# A nanobody against a PhoD-like phosphatase domain

The surface covered by this nanobody lay on a PhoD-like phosphatase metallophosphatase domain-containing protein from leotiomyceta. Its strands displayed aromatic and aliphatic side chains among acidic ones, bordered by loops bearing lysine, glutamate and proline.

Target sequence: MQPFWNYHGNANPPSEYGVDKTYYTFRYQGVAFFVLDTRRYRSDNAMVDGPEKTMLGATQLAALKEWLTAESDWKVVVSSVPFTRNWRGPDSADSWSGFLWERDSILDIMKQNGGAVILSGDRHEHATTMFPAKAKGDKPVIEFSTSPLNQFYEPFDRFHKEIEETDVSIYSHPWGSSKFGKVTFDTSQAGRLLVHYDLVVDGVKVWEYDWEAQRY

Starting nanobody: EVQLVESGGGLVQPGGSLRLSCAASGSDFTILFTAWYRQAPGKGRELVAGINSKGLTNYADSVKGRFTISRDNAKNTLYLQMNSLRPEDTAVYYCAFILVDGDLGYAYVYWGQGTLVTVSS

Computed backbone of the complex, before any changes:
Amino acid sequence: MQPFWNYHGNANPPSEYGVDKTYYTFRYQGVAFFVLDTRRYRSDNAMVDGPEKTMLGATQLAALKEWLTAESDWKVVVSSVPFTRNWRGPDSADSWSGFLWERDSILDIMKQNGGAVILSGDRHEHATTMFPAKAKGDKPVIEFSTSPLNQFYEPFDRFHKEIEETDVSIYSHPWGSSKFGKVTFDTSQAGRLLVHYDLVVDGVKVWEYDWEAQRY
Amino acid sequence: EVQLVESGGGLVQPGGSLRLSCAASGSDFTILFTAWYRQAPGKGRELVAGINSKGLTNYADSVKGRFTISRDNAKNTLYLQMNSLRPEDTAVYYCAFILVDGDLGYAYVYWGQGTLVTVSS
Repeated sequence: MQPFWNYHGNANPPSEYGVDKTYYTFRYQGVAFFVLDTRRYRSDNAMVDGPEKTMLGATQLAALKEWLTAESDWKVVVSSVPFTRNWRGPDSADSWSGFLWERDSILDIMKQNGGAVILSGDRHEHATTMFPAKAKGDKPVIEFSTSPLNQFYEPFDRFHKEIEETDVSIYSHPWGSSKFGKVTFDTSQAGRLLVHYDLVVDGVKVWEYDWEAQRY
Repeated sequence: EVQLVESGGGLVQPGGSLRLSCAASGSDFTILFTAWYRQAPGKGRELVAGINSKGLTNYADSVKGRFTISRDNAKNTLYLQMNSLRPEDTAVYYCAFILVDGDLGYAYVYWGQGTLVTVSS
């Protein structure tokens, strides 16, 4: 990541994991955020997927897993590439669909502990994906994937057309238009996190979705 | 446990119509999202149409203007009206309900067994 604006006076917090670390956490009004660095520490995209292939690197992965287990506030994981494997474009190996072993280990912890939501982007589309709970007592995880700019014309629908049952597509807006997603977190009721997602395309709200994050 | 019963599939000529139904029964639950997916021979499963808890719908581009999804919340029944059918619509159609068990507060996805739609000359 080359965040010129991150180093010249923007409001991004320093990393509590060290001055040389580019992943970090912060809190805002009862919600805790872990911002991933999916670029600096990863294995080669061409490496065969498996336990040795890592998106985050061992140190960041350990920090994330500890945070997911220990953090008592509602949790948001922020990723610059989508967690969903439903993206099948030419560069899909650059996203979490190229790192499925590690992705699934993270999702398993999120499902076991609950109280977590994923925000992601990078793919010139907007998608909402639910990762179903697989074991009794686990909680599903929702991902809201948004890209604020899409300047390329591509037939995006063919890249999201097929889904896996592990990654249930709720919504996909593949068109290259002026669009953004708005995510609202409501913690006003004790023991509940209500998440509201709005998709705005060309100045018009075209989709919305409500999710209640589960902690227990 | 929640059970989904699908019906309405069959053989139809190009240009014809079919209406699929999917009724959910069982324990108390709250519907979060319901959708039809389809899987053609040799292909992966794809979203055809969905409807969220507020009644907003979305459609695959290939079916827009031809298919209409609807849900009767009193009967917990999901419908897919398929008009102007084409040979490429041939697939096994699966309904899916994403719902919350009322007492446990957990969201699960339930899949129907699938119903075959064949569109042929």

All structures and outcomes described here were predicted by computation, and none was measured. Numbering runs sequentially along each chain and follows no antibody scheme.

At the start, the binder's CDR1 and CDR2 lay over target I170 and W207, its CDR3 reached from target M130 toward P140, and its framework met target I163 and E165. Each trial altered the parent sequence, meaning the best design up to that point.

## Trial 1: L32I/F33Y

In CDR1, L32 grazed target Y209 and W211, while F33 rested on target I170. The L32I/F33Y variant was predicted to bind less tightly than the parent sequence and was dropped. Y33 hydrogen-bonded to the I170 backbone and reached target W207 and Y209, but binder N58 and I98 lost their contacts with I170. The added hydroxyl may have displaced useful neighbors.

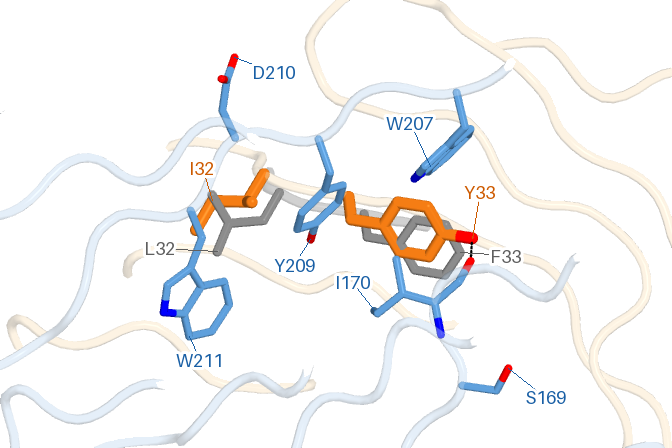
F33Y and L32I near target I170, W207 and Y209, with old side chains gray, new ones orange and target residues blue. Each close-up shows one of several predicted models, with close polar atoms joined by dashes; the text follows the consensus of the predictions, so the two can differ.

## Trial 2: N52K

N52 in CDR2 lay against target W207 and Y209 and hydrogen-bonded to the E208 backbone. N52K left the modelled hold on the target far looser, and the parent sequence stood. The variant could not be placed reliably. A long, charged lysine probably fitted poorly where a compact residue had nestled against aromatic rings.

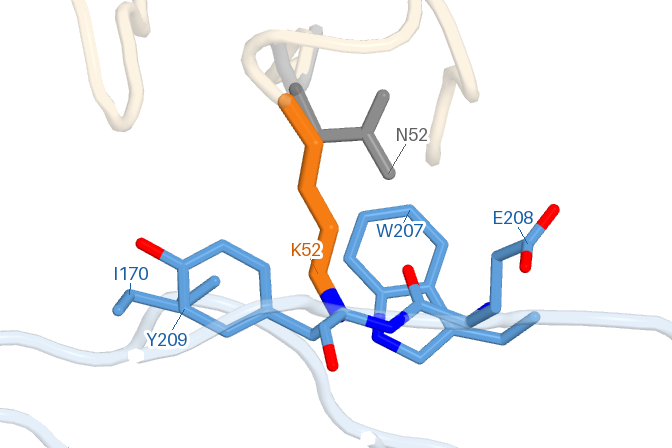
N52K laid onto the earlier design's pose, beside target W207, E208 and Y209.

## Trial 3: L32Y/F33G

These changes enlarged binder L32, at the fringe of target Y209 and W211, and removed the F33 ring that covered target I170. Judged against the parent sequence, the variant's predicted hold was much weaker, and it was discarded. No dependable complex emerged. Uncovering I170 was a plausible cause, although the new tyrosine may have contributed.

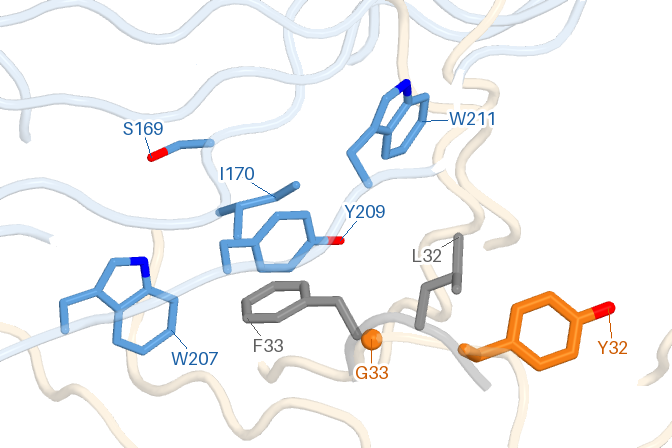
F33G and L32Y laid onto the earlier pose, near target I170, Y209 and W211.

## Trial 4: L32V/Y108F

Binder L32 only brushed target Y209 and W211, as Y108 in CDR3 did target A133 and G137. Computed binding strength for L32V/Y108F seemed about level with the parent sequence, which was retained. V32 still skimmed Y209, and F108 settled against A133. Apparently neither the leucine's length nor the tyrosine's hydroxyl mattered much.

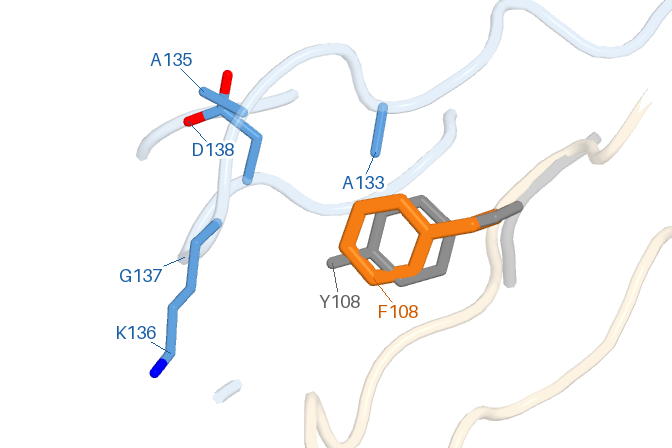
Y108F beside target A133 and G137.

## Trial 5: I98L/G105S

In CDR3, I98 pressed against target M130 and I170, and G105 lightly touched target Q214. The interaction made by I98L/G105S was predicted to lose much of the parent sequence's strength, so neither change was kept. Its geometry was uncertain. The hydrophobic patch may have required isoleucine's particular branching, but the serine's effect could not be separated.

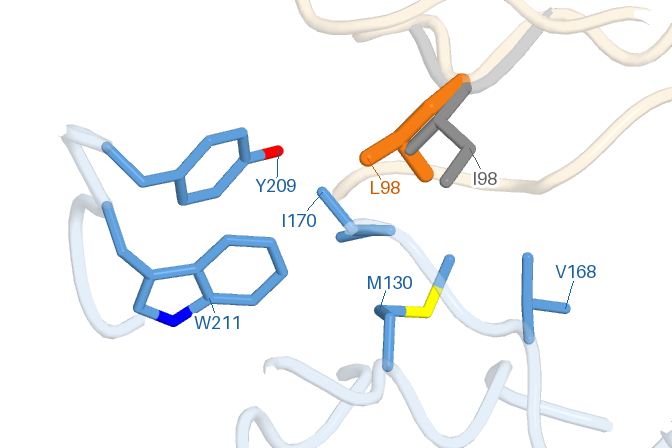
I98L laid onto the earlier pose, near target M130 and I170.

## Trial 6: I98N/V109A

Binder I98 covered target M130 and I170, while binder V109 lay on target M130 and P132. The computed effect of I98N/V109A on binding was strongly detrimental, and the parent sequence remained. No trustworthy arrangement was found. A polar amide and a shortened side chain would together cover this nonpolar surface poorly, which probably explained the loss.

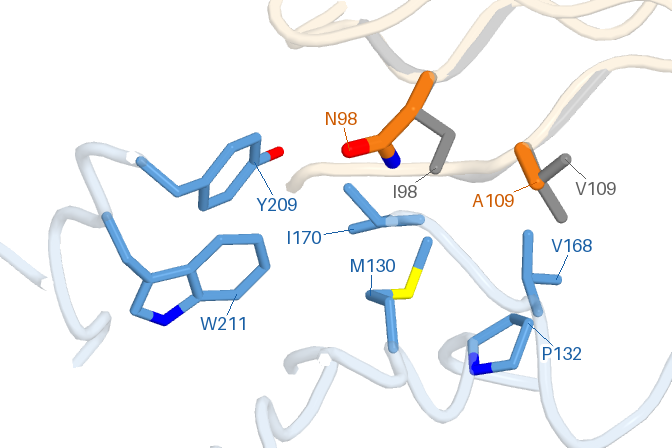
I98N and V109A laid onto the earlier pose, near target M130, P132 and I170.

## Trial 7: V100R

V100 in CDR3 had no consistent partner on the target. The V100R variant was predicted to bind more tightly than the parent sequence and replaced it. The arginine formed a salt bridge with target E212, and framework D61 gained a hydrogen bond to target W175. This single change probably worked by carrying positive charge to a carboxylate beyond valine's reach.

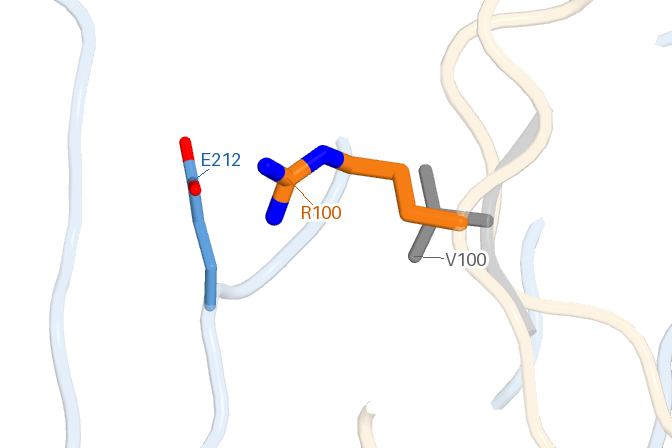
V100R beside target E212.

## Trial 8: L56V/G102L

L56 in CDR2 leaned on target E208, whereas G102 in CDR3 made no lasting contact. L56V/G102L left the predicted hold looser than that of the parent sequence and was set aside. V56 lay against target W207, L102 found no partner, and framework W111 lost contact with target E165. Replacing glycine may have strained CDR3, though the contacts did not establish the cause.

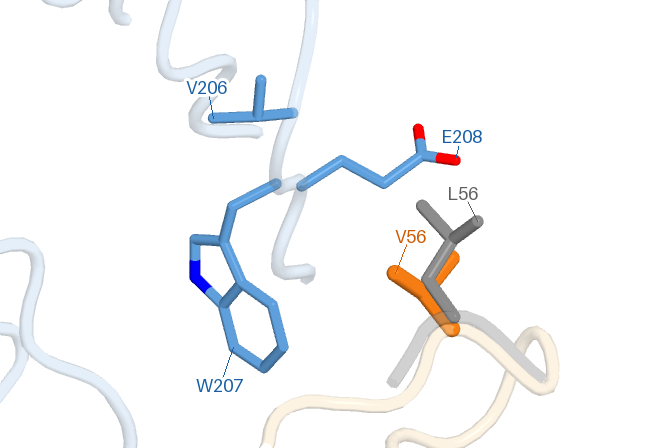
L56V beside target V206, W207 and E208.

## Trial 9: L104D/Y106F/Y108N

Within CDR3, L104 grazed target K136, Y106 rested on target G137, K139 and Q214, and Y108 brushed target M130 and A133. Judged against the parent sequence, the variant's modelled hold was firmer, and all three changes were carried forward.

N108 hydrogen-bonded to the A133 backbone, F106 stayed on K139 and Q214, and D104 had no regular partner. Binder W111 lost contact with target E165. A small amide may have suited the loop's backbone better than a loosely seated ring, but no change was tested alone.

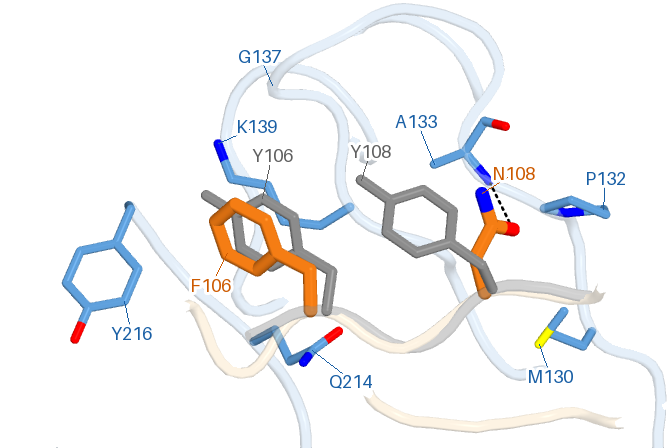
Y106F and Y108N near target A133, K139 and Q214.

## Trial 10: L32Y/L56I/N58V

Binder L32 skimmed target Y209. In CDR2, L56 lay on target W207 and E208, and N58 on target Y171 and W207. Predicted binding strength for the triple variant seemed far lower than for the parent sequence, which stayed. Its contacts could not be assigned. Branched valine may have fitted the aromatic pair worse than a flat amide, though either other change could have been responsible.

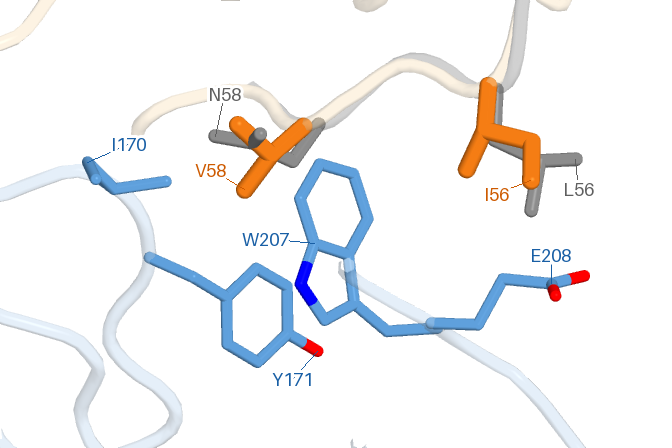
N58V and L56I laid onto the earlier pose, near target Y171, W207 and E208.

## Trial 11: F33V/N58T

Binder F33 now spanned target I170, W207 and Y209, and binder N58 met target Y171 and W207. The modelled interaction of F33V/N58T weakened sharply against the parent sequence, and the pair was rejected. No clear binding mode appeared. Short, branched replacements probably left the surface around W207 poorly filled.

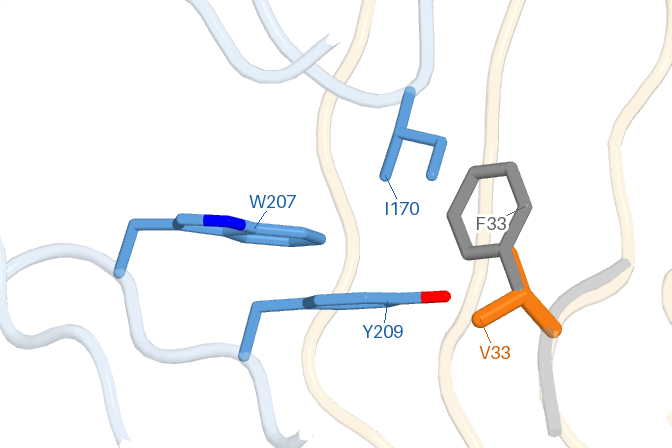
F33V laid onto the earlier pose, near target I170, W207 and Y209.

## Trial 12: L32G/G105R/F106M

Binder L32 brushed target Y209, the backbone of binder G105 hydrogen-bonded to target Q214, and binder F106 lay on target K139 and Q214. The predicted effect of these changes on binding was severely detrimental, and none was kept. With no reliable structure, the cause remained open. Arginine near a lysine-bearing loop, loss of the ring and a more flexible CDR1 were all candidates.

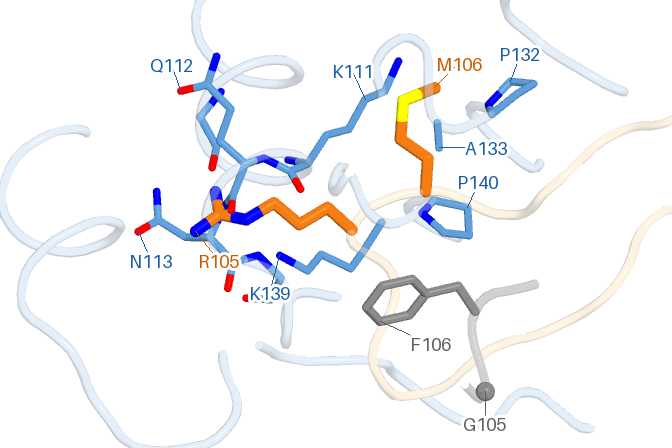
F106M and G105R laid onto the earlier pose, near target K111, A133, K139 and P140.

## Trial 13: T57W/D104R

T57 in CDR2 made glancing contact with target W207, and D104 in CDR3 had no settled partner. The T57W/D104R complex was predicted to be far less tight than that of the parent sequence, and the variant was dropped. Its placement was unresolved. Tryptophan may have crowded CDR2, or the reversed charge may have repelled lysines on the target loop.

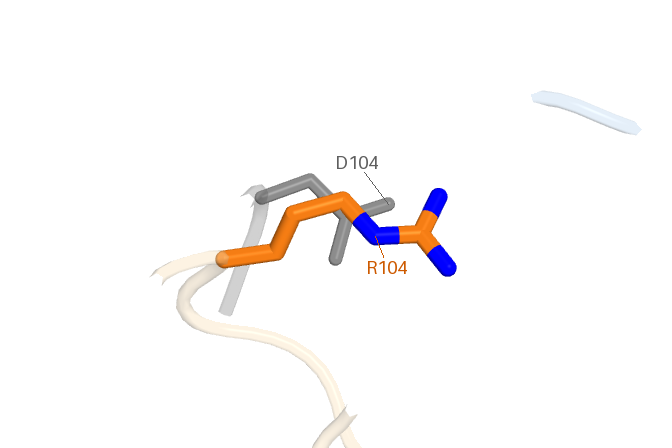
D104R laid onto the earlier pose, with no target residue close enough to be drawn.

## Trial 14: L56V/A107E

Binder L56 rested on target W207 and E208, and the backbone of A107 in CDR3 hydrogen-bonded to target Q214. L56V/A107E left the computed hold tighter, and the variant became the parent sequence.

V56 kept contact with W207, while E107 lay against target P140. Binder F106 moved from target K139 to A133 and A135, binder D104 gained a salt bridge with target K136, and framework E46 lost contact with target K161. Because L56V had earlier appeared in a losing pair, a reseating of CDR3 by A107E was a plausible but unproven explanation.

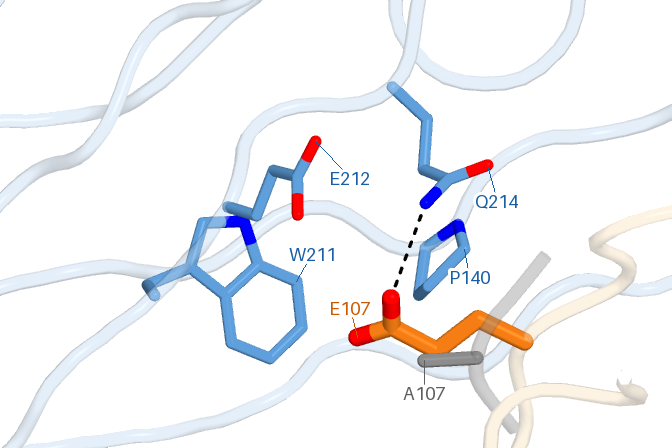
A107E near target P140 and Q214.

## Trial 15: N58D/N108H

Binder N58 sat against target Y171 and W207, while binder N108 touched target A133 and hydrogen-bonded to its backbone. Judged against the parent sequence, the variant's expected hold was far looser, so both asparagines stayed. No credible complex was obtained. Burying a carboxylate beside aromatic rings may have been costly, and histidine may have missed the backbone bond.

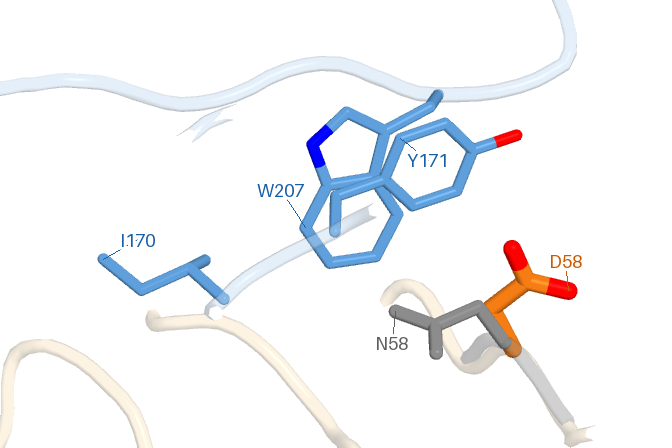
N58D laid onto the earlier pose, near target I170, Y171 and W207.

## Trial 16: N52T/G105N

Binder N52 hydrogen-bonded to the backbone of target E208, and binder G105 grazed target Q214. Predicted binding strength for N52T/G105N seemed higher than for the parent sequence, and both changes were adopted.

T52 nestled against target W207 and Y209, and the N105 backbone hydrogen-bonded to Q214. Binder W111 regained target E165, while binder K54 lost its salt bridge with E208. Compact threonine probably fitted where lysine had not, although the gain could have come from either change.

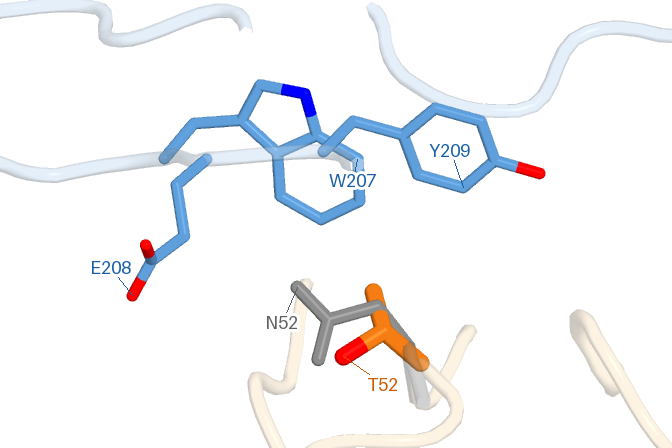
N52T beside target W207, E208 and Y209.

## The resulting design

The best design came from trial 16 and carried N52T/L56V/V100R/L104D/G105N/Y106F/A107E/Y108N. It was predicted to bind far more strongly than the starting nanobody, and its interface was modelled with confidence.

Final sequence: EVQLVESGGGLVQPGGSLRLSCAASGSDFTILFTAWYRQAPGKGRELVAGITSKGVTNYADSVKGRFTISRDNAKNTLYLQMNSLRPEDTAVYYCAFILRDGDDNFENVYWGQGTLVTVSS

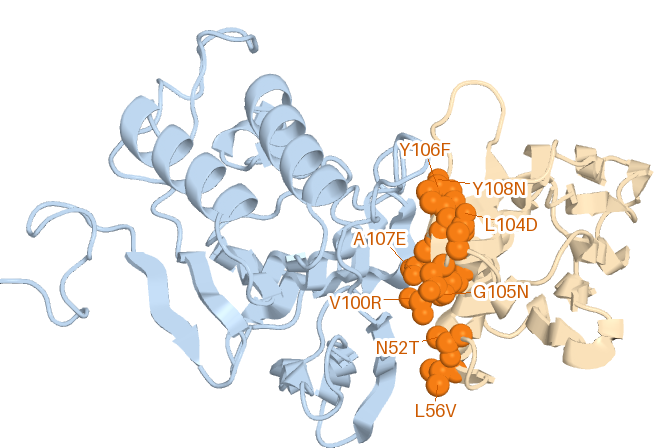
The whole final complex, with the target pale blue, the binder pale orange and side chains that differ from the start as orange spheres.

## What this target wants from a binder

The predictions favored a closely fitted, uncharged center: phenylalanine at binder position 33 over target I170 and Y209, isoleucine at 98 over target M130 and I170, asparagine at 58 against target Y171 and W207, and a compact residue such as threonine at 52. Valines at binder positions 56 and 109 flanked this center, on target W207 and P132.

Around it they favored complementary charges, pairing binder R100, K54, R45 and D104 with target E212, D210, E165 and K136, respectively. Only R100 had its benefit isolated. Binder Y37 and N108 bonded to the target backbone at S169 and A133, while binder F106 and E107 lay along the target loop from A133 to P140.

The predictions argued against lysine at binder position 52 and against replacing binder F33, N58 or I98, even conservatively, although those three were only ever changed alongside other residues. Most of the room for predicted improvement lay at the rim of the interface, in CDR3.